Engineer: A loop proline sits in the binding site of our target, a winged helix-turn-helix domain-containing protein from Pseudomonas. Its sequence is: MTTTIQSSSSSAQRARLLARLQLGPIDTLTARRELNILMPAARIKELKERGNPISKQSISMTDEQGRTHHGIALYYLTQTGE

The starting binder is this nanobody: EVQLVESGGGVVQPGGSLRLSCAASGFTISDYDLHWYRQAAGIERELIATIRNDGTKAYVDSVKGRFTISRDNSENTMYLQMNSLRAEDTGLYYCARSRMLLNPKMYWGQGTLVTVSS

Modelled complex:
Amino acid sequence: MTTTIQSSSSSAQRARLLARLQLGPIDTLTARRELNILMPAARIKELKERGNPISKQSISMTDEQGRTHHGIALYYLTQTGE
Amino acid sequence: EVQLVESGGGVVQPGGSLRLSCAASGFTISDYDLHWYRQAAGIERELIATIRNDGTKAYVDSVKGRFTISRDNSENTMYLQMNSLRAEDTGLYYCARSRMLLNPKMYWGQGTLVTVSS
Repeated sequence: MTTTIQSSSSSAQRARLLARLQLGPIDTLTARRELNILMPAARIKELKERGNPISKQSISMTDEQGRTHHGIALYYLTQTGE
Repeated sequence: EVQLVESGGGVVQPGGSLRLSCAASGFTISDYDLHWYRQAAGIERELIATIRNDGTKAYVDSVKGRFTISRDNSENTMYLQMNSLRAEDTGLYYCARSRMLLNPKMYWGQGTLVTVSS
């Protein structure tokens, strides 16, 4: 395992996450499953440090199996009316 | 062309109820994730509820139990039933469309104003 590969992987993860945020809100569970991002909160923090305005909400969500998940982090680009 | 038009806003007393509508045109609402956002003066627009194309519903903690998102696919319209309204619910309410598809982006309505005060 090399530092350069992990840095490129984090950069690739940030690029995927930022591109996905352009399409709408995404929760941390979906980011792990669909974007293959192990630590979405860390990538969000890095994106915010790089000047991307990102909002976070705590949500409750009921999936197709009828299971309700509480306290799920949901992220979206901060919206100013455009 | 894609359009979203909100309606149903107004002035209500604390504890009151309102039902917001979001009439969609230019797309079929059951194919997309739809959202309600709100914006109070001096604050960024915040997400409050989502209904996914598969029917999954999500609510932020501040409205859970008081607000209900729904849709009527035959009328191509999404709704937000707001009960037990509080002063902090005052703001402009926007509906929005998003989804992970080829060339998708967020589309917004113009907003409908909800004021909770005496």

How do they meet?

Analyst: The structures and binding outcomes here are all a model's predictions, plausible but unmeasured. Numbering is sequential along each chain, without an antibody scheme. The target's Pro25 lies against the binder's His35 and Leu47. The binder's CDR2 loop and adjoining framework form backbone hydrogen bonds with a target strand at Ser58, Ser60 and Thr62, while CDR3 meets the target's Leu23 and Gly24.

Engineer: The start is the current lead. What does H35M do in CDR1?

Analyst: It ranks worse. His35 rests against the target's Pro25, whereas with methionine the model cannot place the binder reliably. A flexible chain may support the proline less well than a ring does.

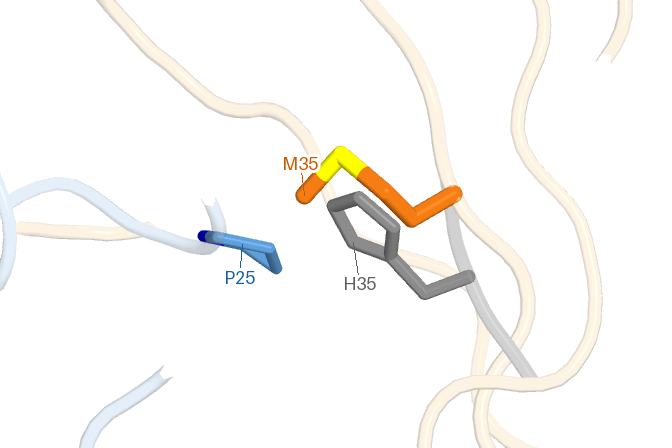
H35M is shown near Pro25, with the old side chain gray, the new one orange and the target in blue. Throughout, dashed lines are the polar contacts of just the one model drawn; the text follows the consensus of the predictions, so the two can differ.

Engineer: And D54Y, in CDR2?

Analyst: It is predicted to impair binding. Asp54 sits near the target's Glu64, so removing its negative charge might seem helpful. With tyrosine, however, no dependable complex emerges, leaving the cause unclear.

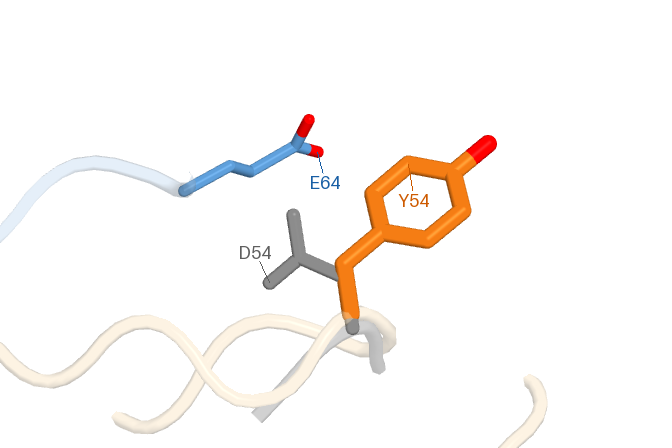
D54Y is shown beside the target's Glu64.

Engineer: How does T56I fare in the same loop?

Analyst: It ranks about the same, so threonine stays. Thr56 lies against the target's Asp63, while isoleucine only grazes Met61, Thr62 and Glu64. The binder also loses Arg52's salt bridge to the target's Asp27 and Lys57's backbone hydrogen bond to Thr62. The contacts do not explain why this costs so little.

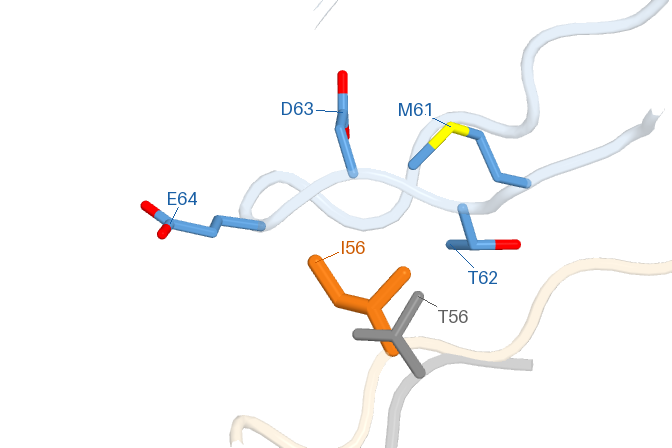
T56I appears with the target's Met61, Thr62, Asp63 and Glu64.

Engineer: What about H35L together with Y59P in CDR2?

Analyst: Predicted binding is essentially unchanged, and neither is kept. Leucine preserves the contact with the target's Pro25. Proline, which has no backbone NH, loses Tyr59's hydrogen bond to the target's Ser60 and just brushes Ile59. The binder's Asp61 gains contact with that isoleucine, but its Arg52, Lys57 and Ala58 lose their links to Asp27, Thr62 and Met61, respectively. The outcome is milder than these losses suggest.

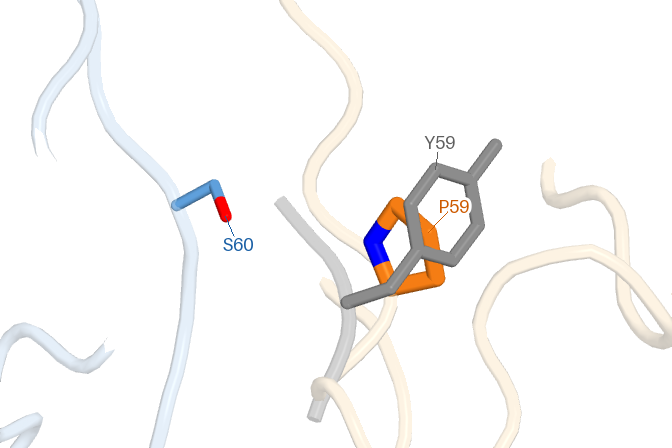
Y59P is drawn next to the target's Ser60.

Engineer: What happens with R52Y in CDR2?

Analyst: The design is less likely to bind, by the model, and its placement becomes uncertain. Tyrosine cannot replace the positive charge that Arg52 offers the target's Asp27, which probably accounts for the decline.

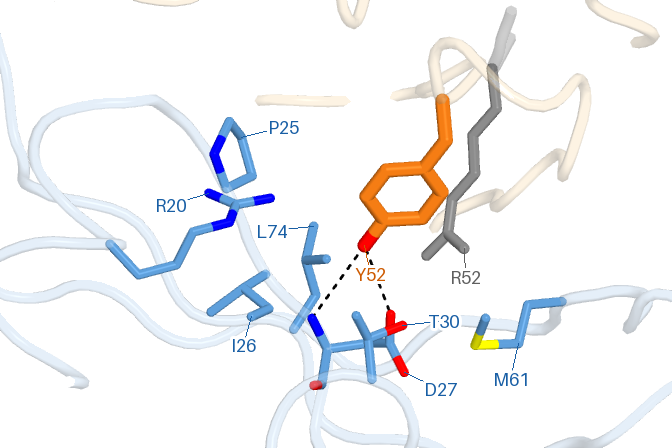
R52Y is shown among target residues including Pro25, Asp27, Thr30 and Met61.

Engineer: And R52F paired with K57I, also in CDR2?

Analyst: The pair ranks worse. Arg52's salt bridge and Lys57's backbone bond to the target's Thr62 give way to an unreliable arrangement. Losing the arginine is a plausible cause, but this trial cannot separate the substitutions.

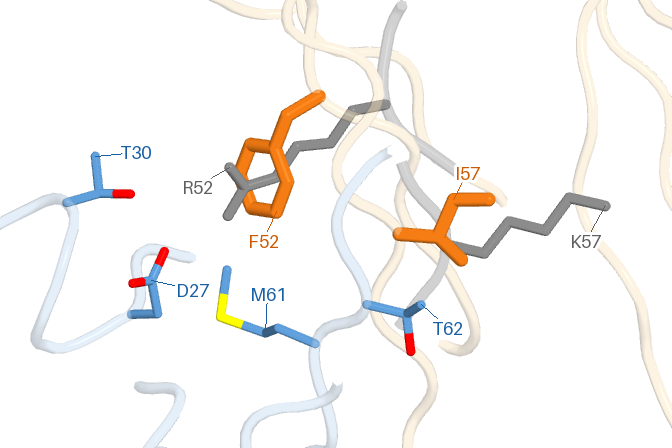
R52F and K57I appear with the target's Asp27, Thr30, Met61 and Thr62.

Engineer: How does H35I do alongside R52D?

Analyst: Together they are computed to be highly unfavorable. The original residues meet the target's Pro25 and Asp27, but the variant has no clear binding mode. Aspartate may repel Asp27, though isoleucine could contribute too.

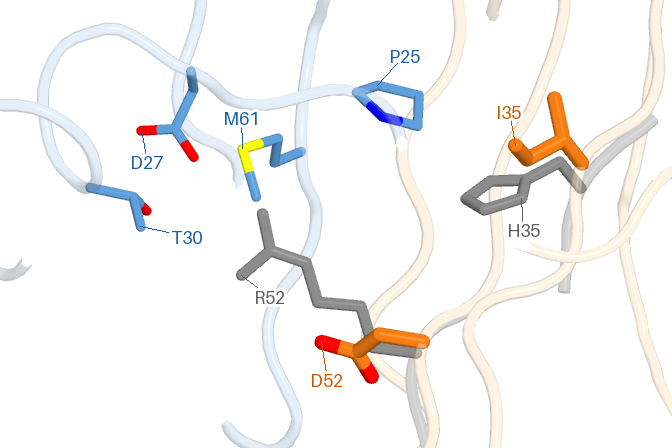
H35I and R52D are drawn with the target's Pro25, Asp27, Thr30 and Met61.

Engineer: What does K57V do alone?

Analyst: It is predicted to improve binding, and this variant becomes the current lead. Valine makes the same backbone hydrogen bond to the target's Thr62 as lysine. Its beta-branched side chain favors an extended backbone, so it may steady the strand pairing. Isoleucine shares that preference, but R52F could have masked any benefit.

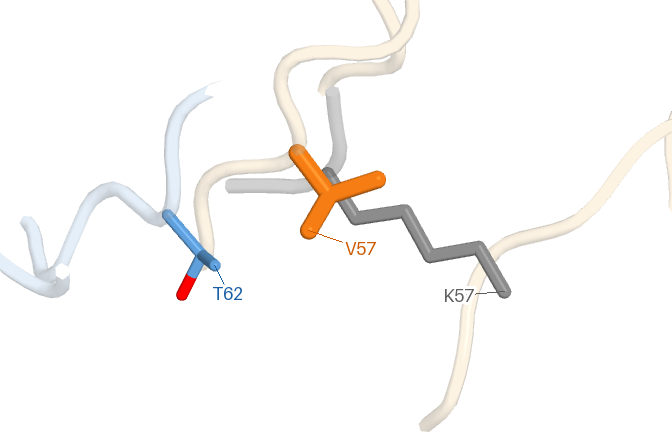
K57V is shown beside the target's Thr62.

Engineer: With Val57 in place, what about T56L plus S98E in CDR3?

Analyst: The modelled interaction gets much weaker. In the current lead, Thr56 contacts the target's Met61 and Asp63, and Ser98 hydrogen bonds to the backbone of its Leu23. The variant cannot be positioned with confidence. Both replacements are larger, so either might crowd the interface.

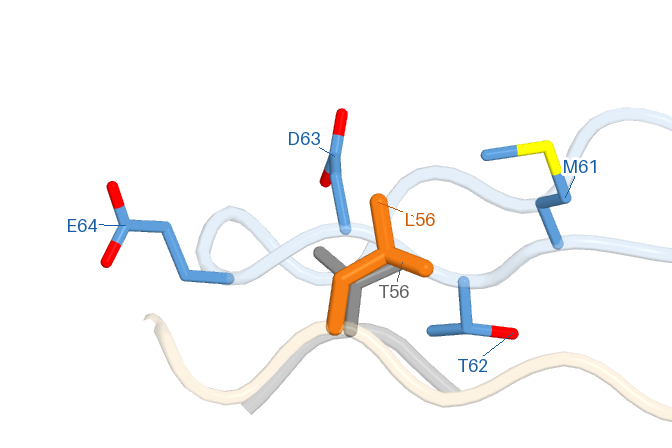
T56L appears with the target's Met61, Thr62, Asp63 and Glu64.

Engineer: And S98G with R99H, both in CDR3?

Analyst: This ranks better, and both join Val57 in the current lead. Ser98 and Arg99 each hydrogen bond to the backbone of the target's Leu23. After the change, Gly98 hardly reaches that leucine and His99 rests against it. The loop may settle more comfortably despite losing those bonds, but neither substitution can take the credit alone.

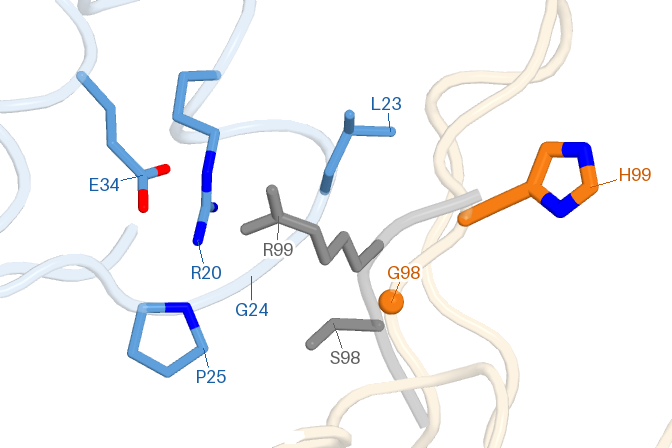
S98G and R99H are shown with the target's Arg20, Leu23, Gly24, Pro25 and Glu34.

Engineer: How does D54Y fare on this background?

Analyst: It ranks far worse. Tyrosine removes the like charge near the target's Glu64 but makes only glancing contact there, and the binder's Thr56 loses its packing against Asp63. The substitution may disturb the neighboring part of CDR2.

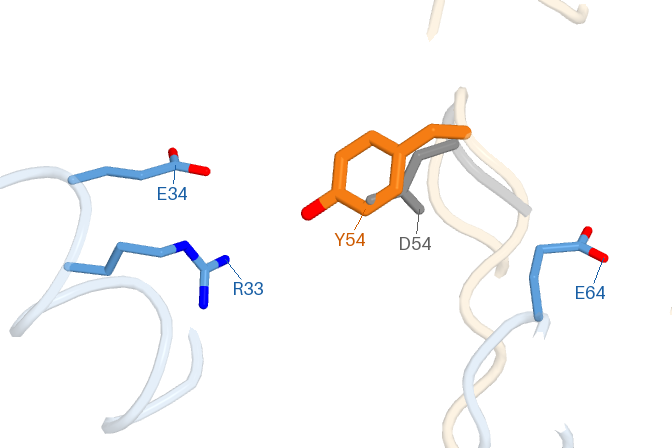
D54Y is drawn with the target's Arg33, Glu34 and Glu64.

Engineer: What does R52S do?

Analyst: By the model, it makes the design far less likely to bind. Although close to the target's positive Arg33, Arg52 here pairs with Asp27 and hydrogen bonds to Thr30. Serine is neutral and presumably too short to do that work, and no trustworthy complex results.

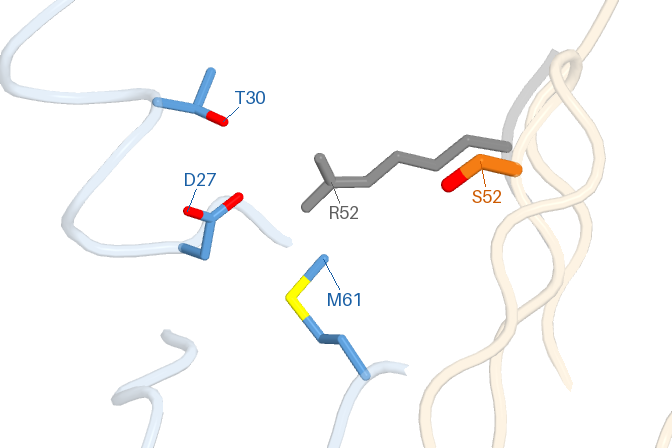
R52S appears beside the target's Asp27, Thr30 and Met61.

Engineer: And R52L?

Analyst: It is predicted to impair binding severely, again with no settled placement. Leucine is bulkier than serine but has no polar side-chain group for the target's Asp27 or Thr30. Small, aliphatic and aromatic replacements all fall short, suggesting that arginine's charge and reach matter.

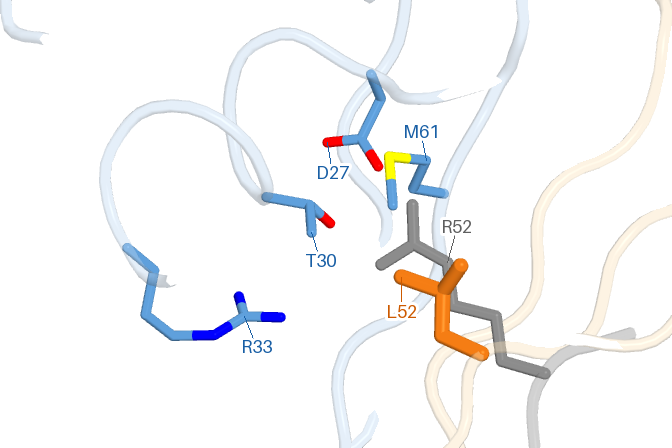
R52L is shown with the target's Asp27, Thr30, Arg33 and Met61.

Engineer: What about D54S?

Analyst: It is computed to be strongly unfavorable. Where aspartate sits near the target's Glu64, serine makes no lasting contact. The binder's Tyr37 gains contact with the target's Gln79, but Thr56 again loses Asp63. Since serine and tyrosine both fare badly, bulk alone is an unlikely cause, and Asp54 may instead help shape the loop.

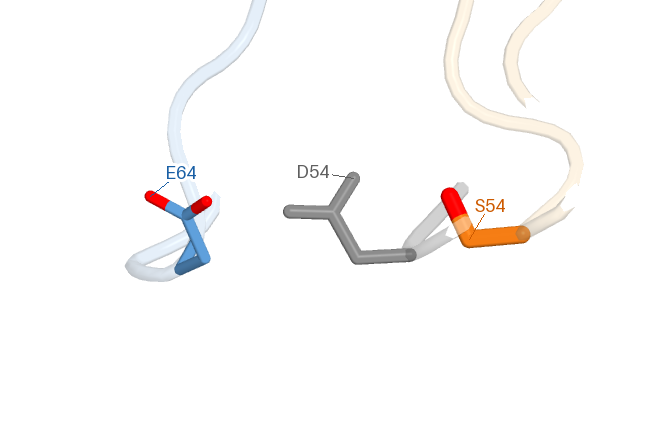
D54S is drawn next to the target's Glu64.

Engineer: Back in CDR3, how does H99G do?

Analyst: The modelled interaction gets stronger, so the current lead now carries Val57, Gly98 and Gly99. Histidine's packing against the target's Leu23 is exchanged for a hydrogen bond between the backbones. Glycine's flexibility may let the loop make that bond with little strain.

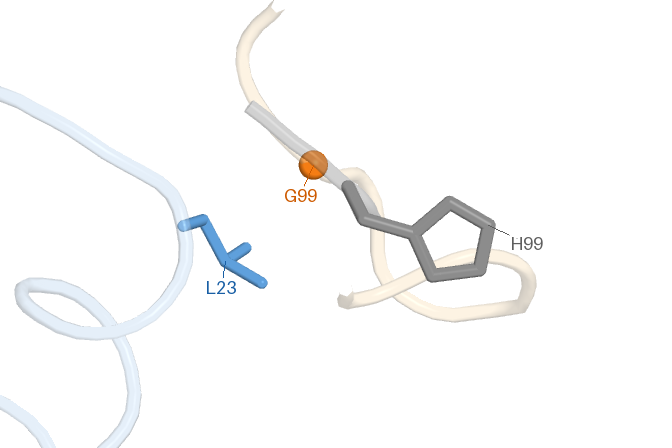
H99G appears beside the target's Leu23.

Engineer: What happens with G99R?

Analyst: It ranks far worse, and glycine stays. Arginine keeps the backbone bond to the target's Leu23 and even adds packing against it, so the contacts do not explain the result. Next to Gly98, this position may favor a backbone shape that glycine adopts more easily than arginine or histidine.

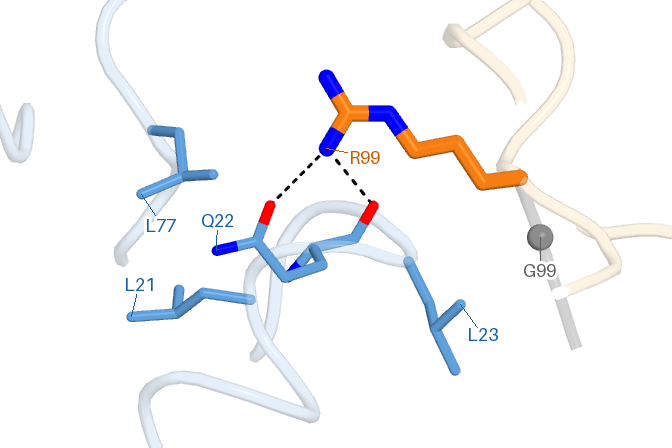
G99R is shown with the target's Leu21, Gln22, Leu23 and Leu77.

Engineer: And T56S in CDR2?

Analyst: The modelled interaction gets weaker, so threonine is retained. Thr56 nestles against the target's Met61 and Asp63, whereas serine merely skims Thr62. Threonine's extra methyl group may aid packing, and its branching may steady the backbone, which would fit the earlier tolerance of isoleucine.

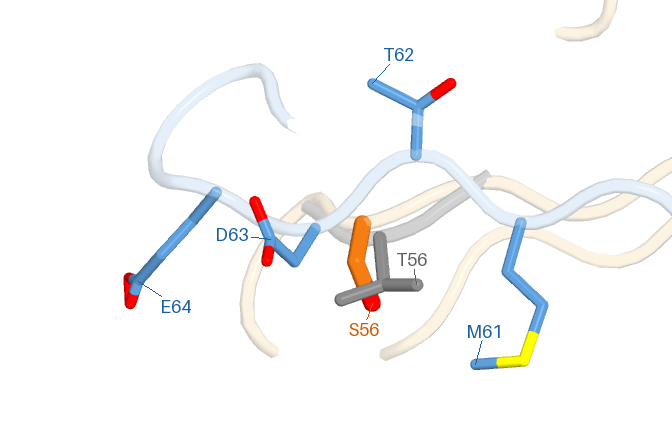
T56S is drawn with the target's Met61, Thr62, Asp63 and Glu64.

Engineer: Which design is best overall?

Analyst: The one carrying K57V, S98G and R99G relative to the start. It ranks far better than the starting design, and its interface is predicted with confidence. Its sequence is: EVQLVESGGGVVQPGGSLRLSCAASGFTISDYDLHWYRQAAGIERELIATIRNDGTVAYVDSVKGRFTISRDNSENTMYLQMNSLRAEDTGLYYCARGGMLLNPKMYWGQGTLVTVSS

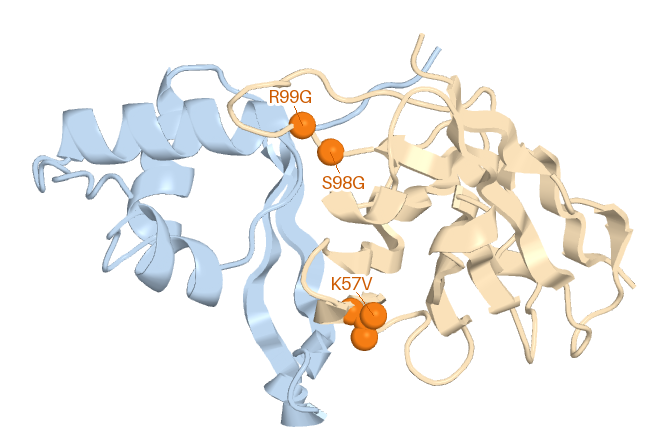
The whole final complex shows the target in pale blue and the binder in pale orange, with side chains that differ from the start as orange spheres.

Engineer: So what does this target want from a binder?

Analyst: The predictions favor backbone pairing with the target's strand, through the binder's Val57, Tyr59 and Asp61, with valine preferred over lysine at 57. They favor a long, positive side chain at binder position 52, where arginine reaches the target's Asp27, Thr30 and, in the final design, Glu34. In CDR3 they favor glycines at 98 and 99, with the backbone bonding to the target's Leu23. The binder's His35 suits Pro25, although leucine is tolerated in a paired trial, and its Thr56 suits Met61 and Asp63.

The framework contributes too, though no trial varies it. Its Leu47 and Tyr37 offer hydrophobic surface to the target's Tyr76, while its Arg45 and Trp108 meet the target's Gln79.

On the binder, the predictions argue against replacing Arg52, using methionine at 35 or serine at 56, and putting arginine at 99 beside Gly98. They also favor keeping Asp54 over serine or tyrosine, even though it lies near a like charge on the target.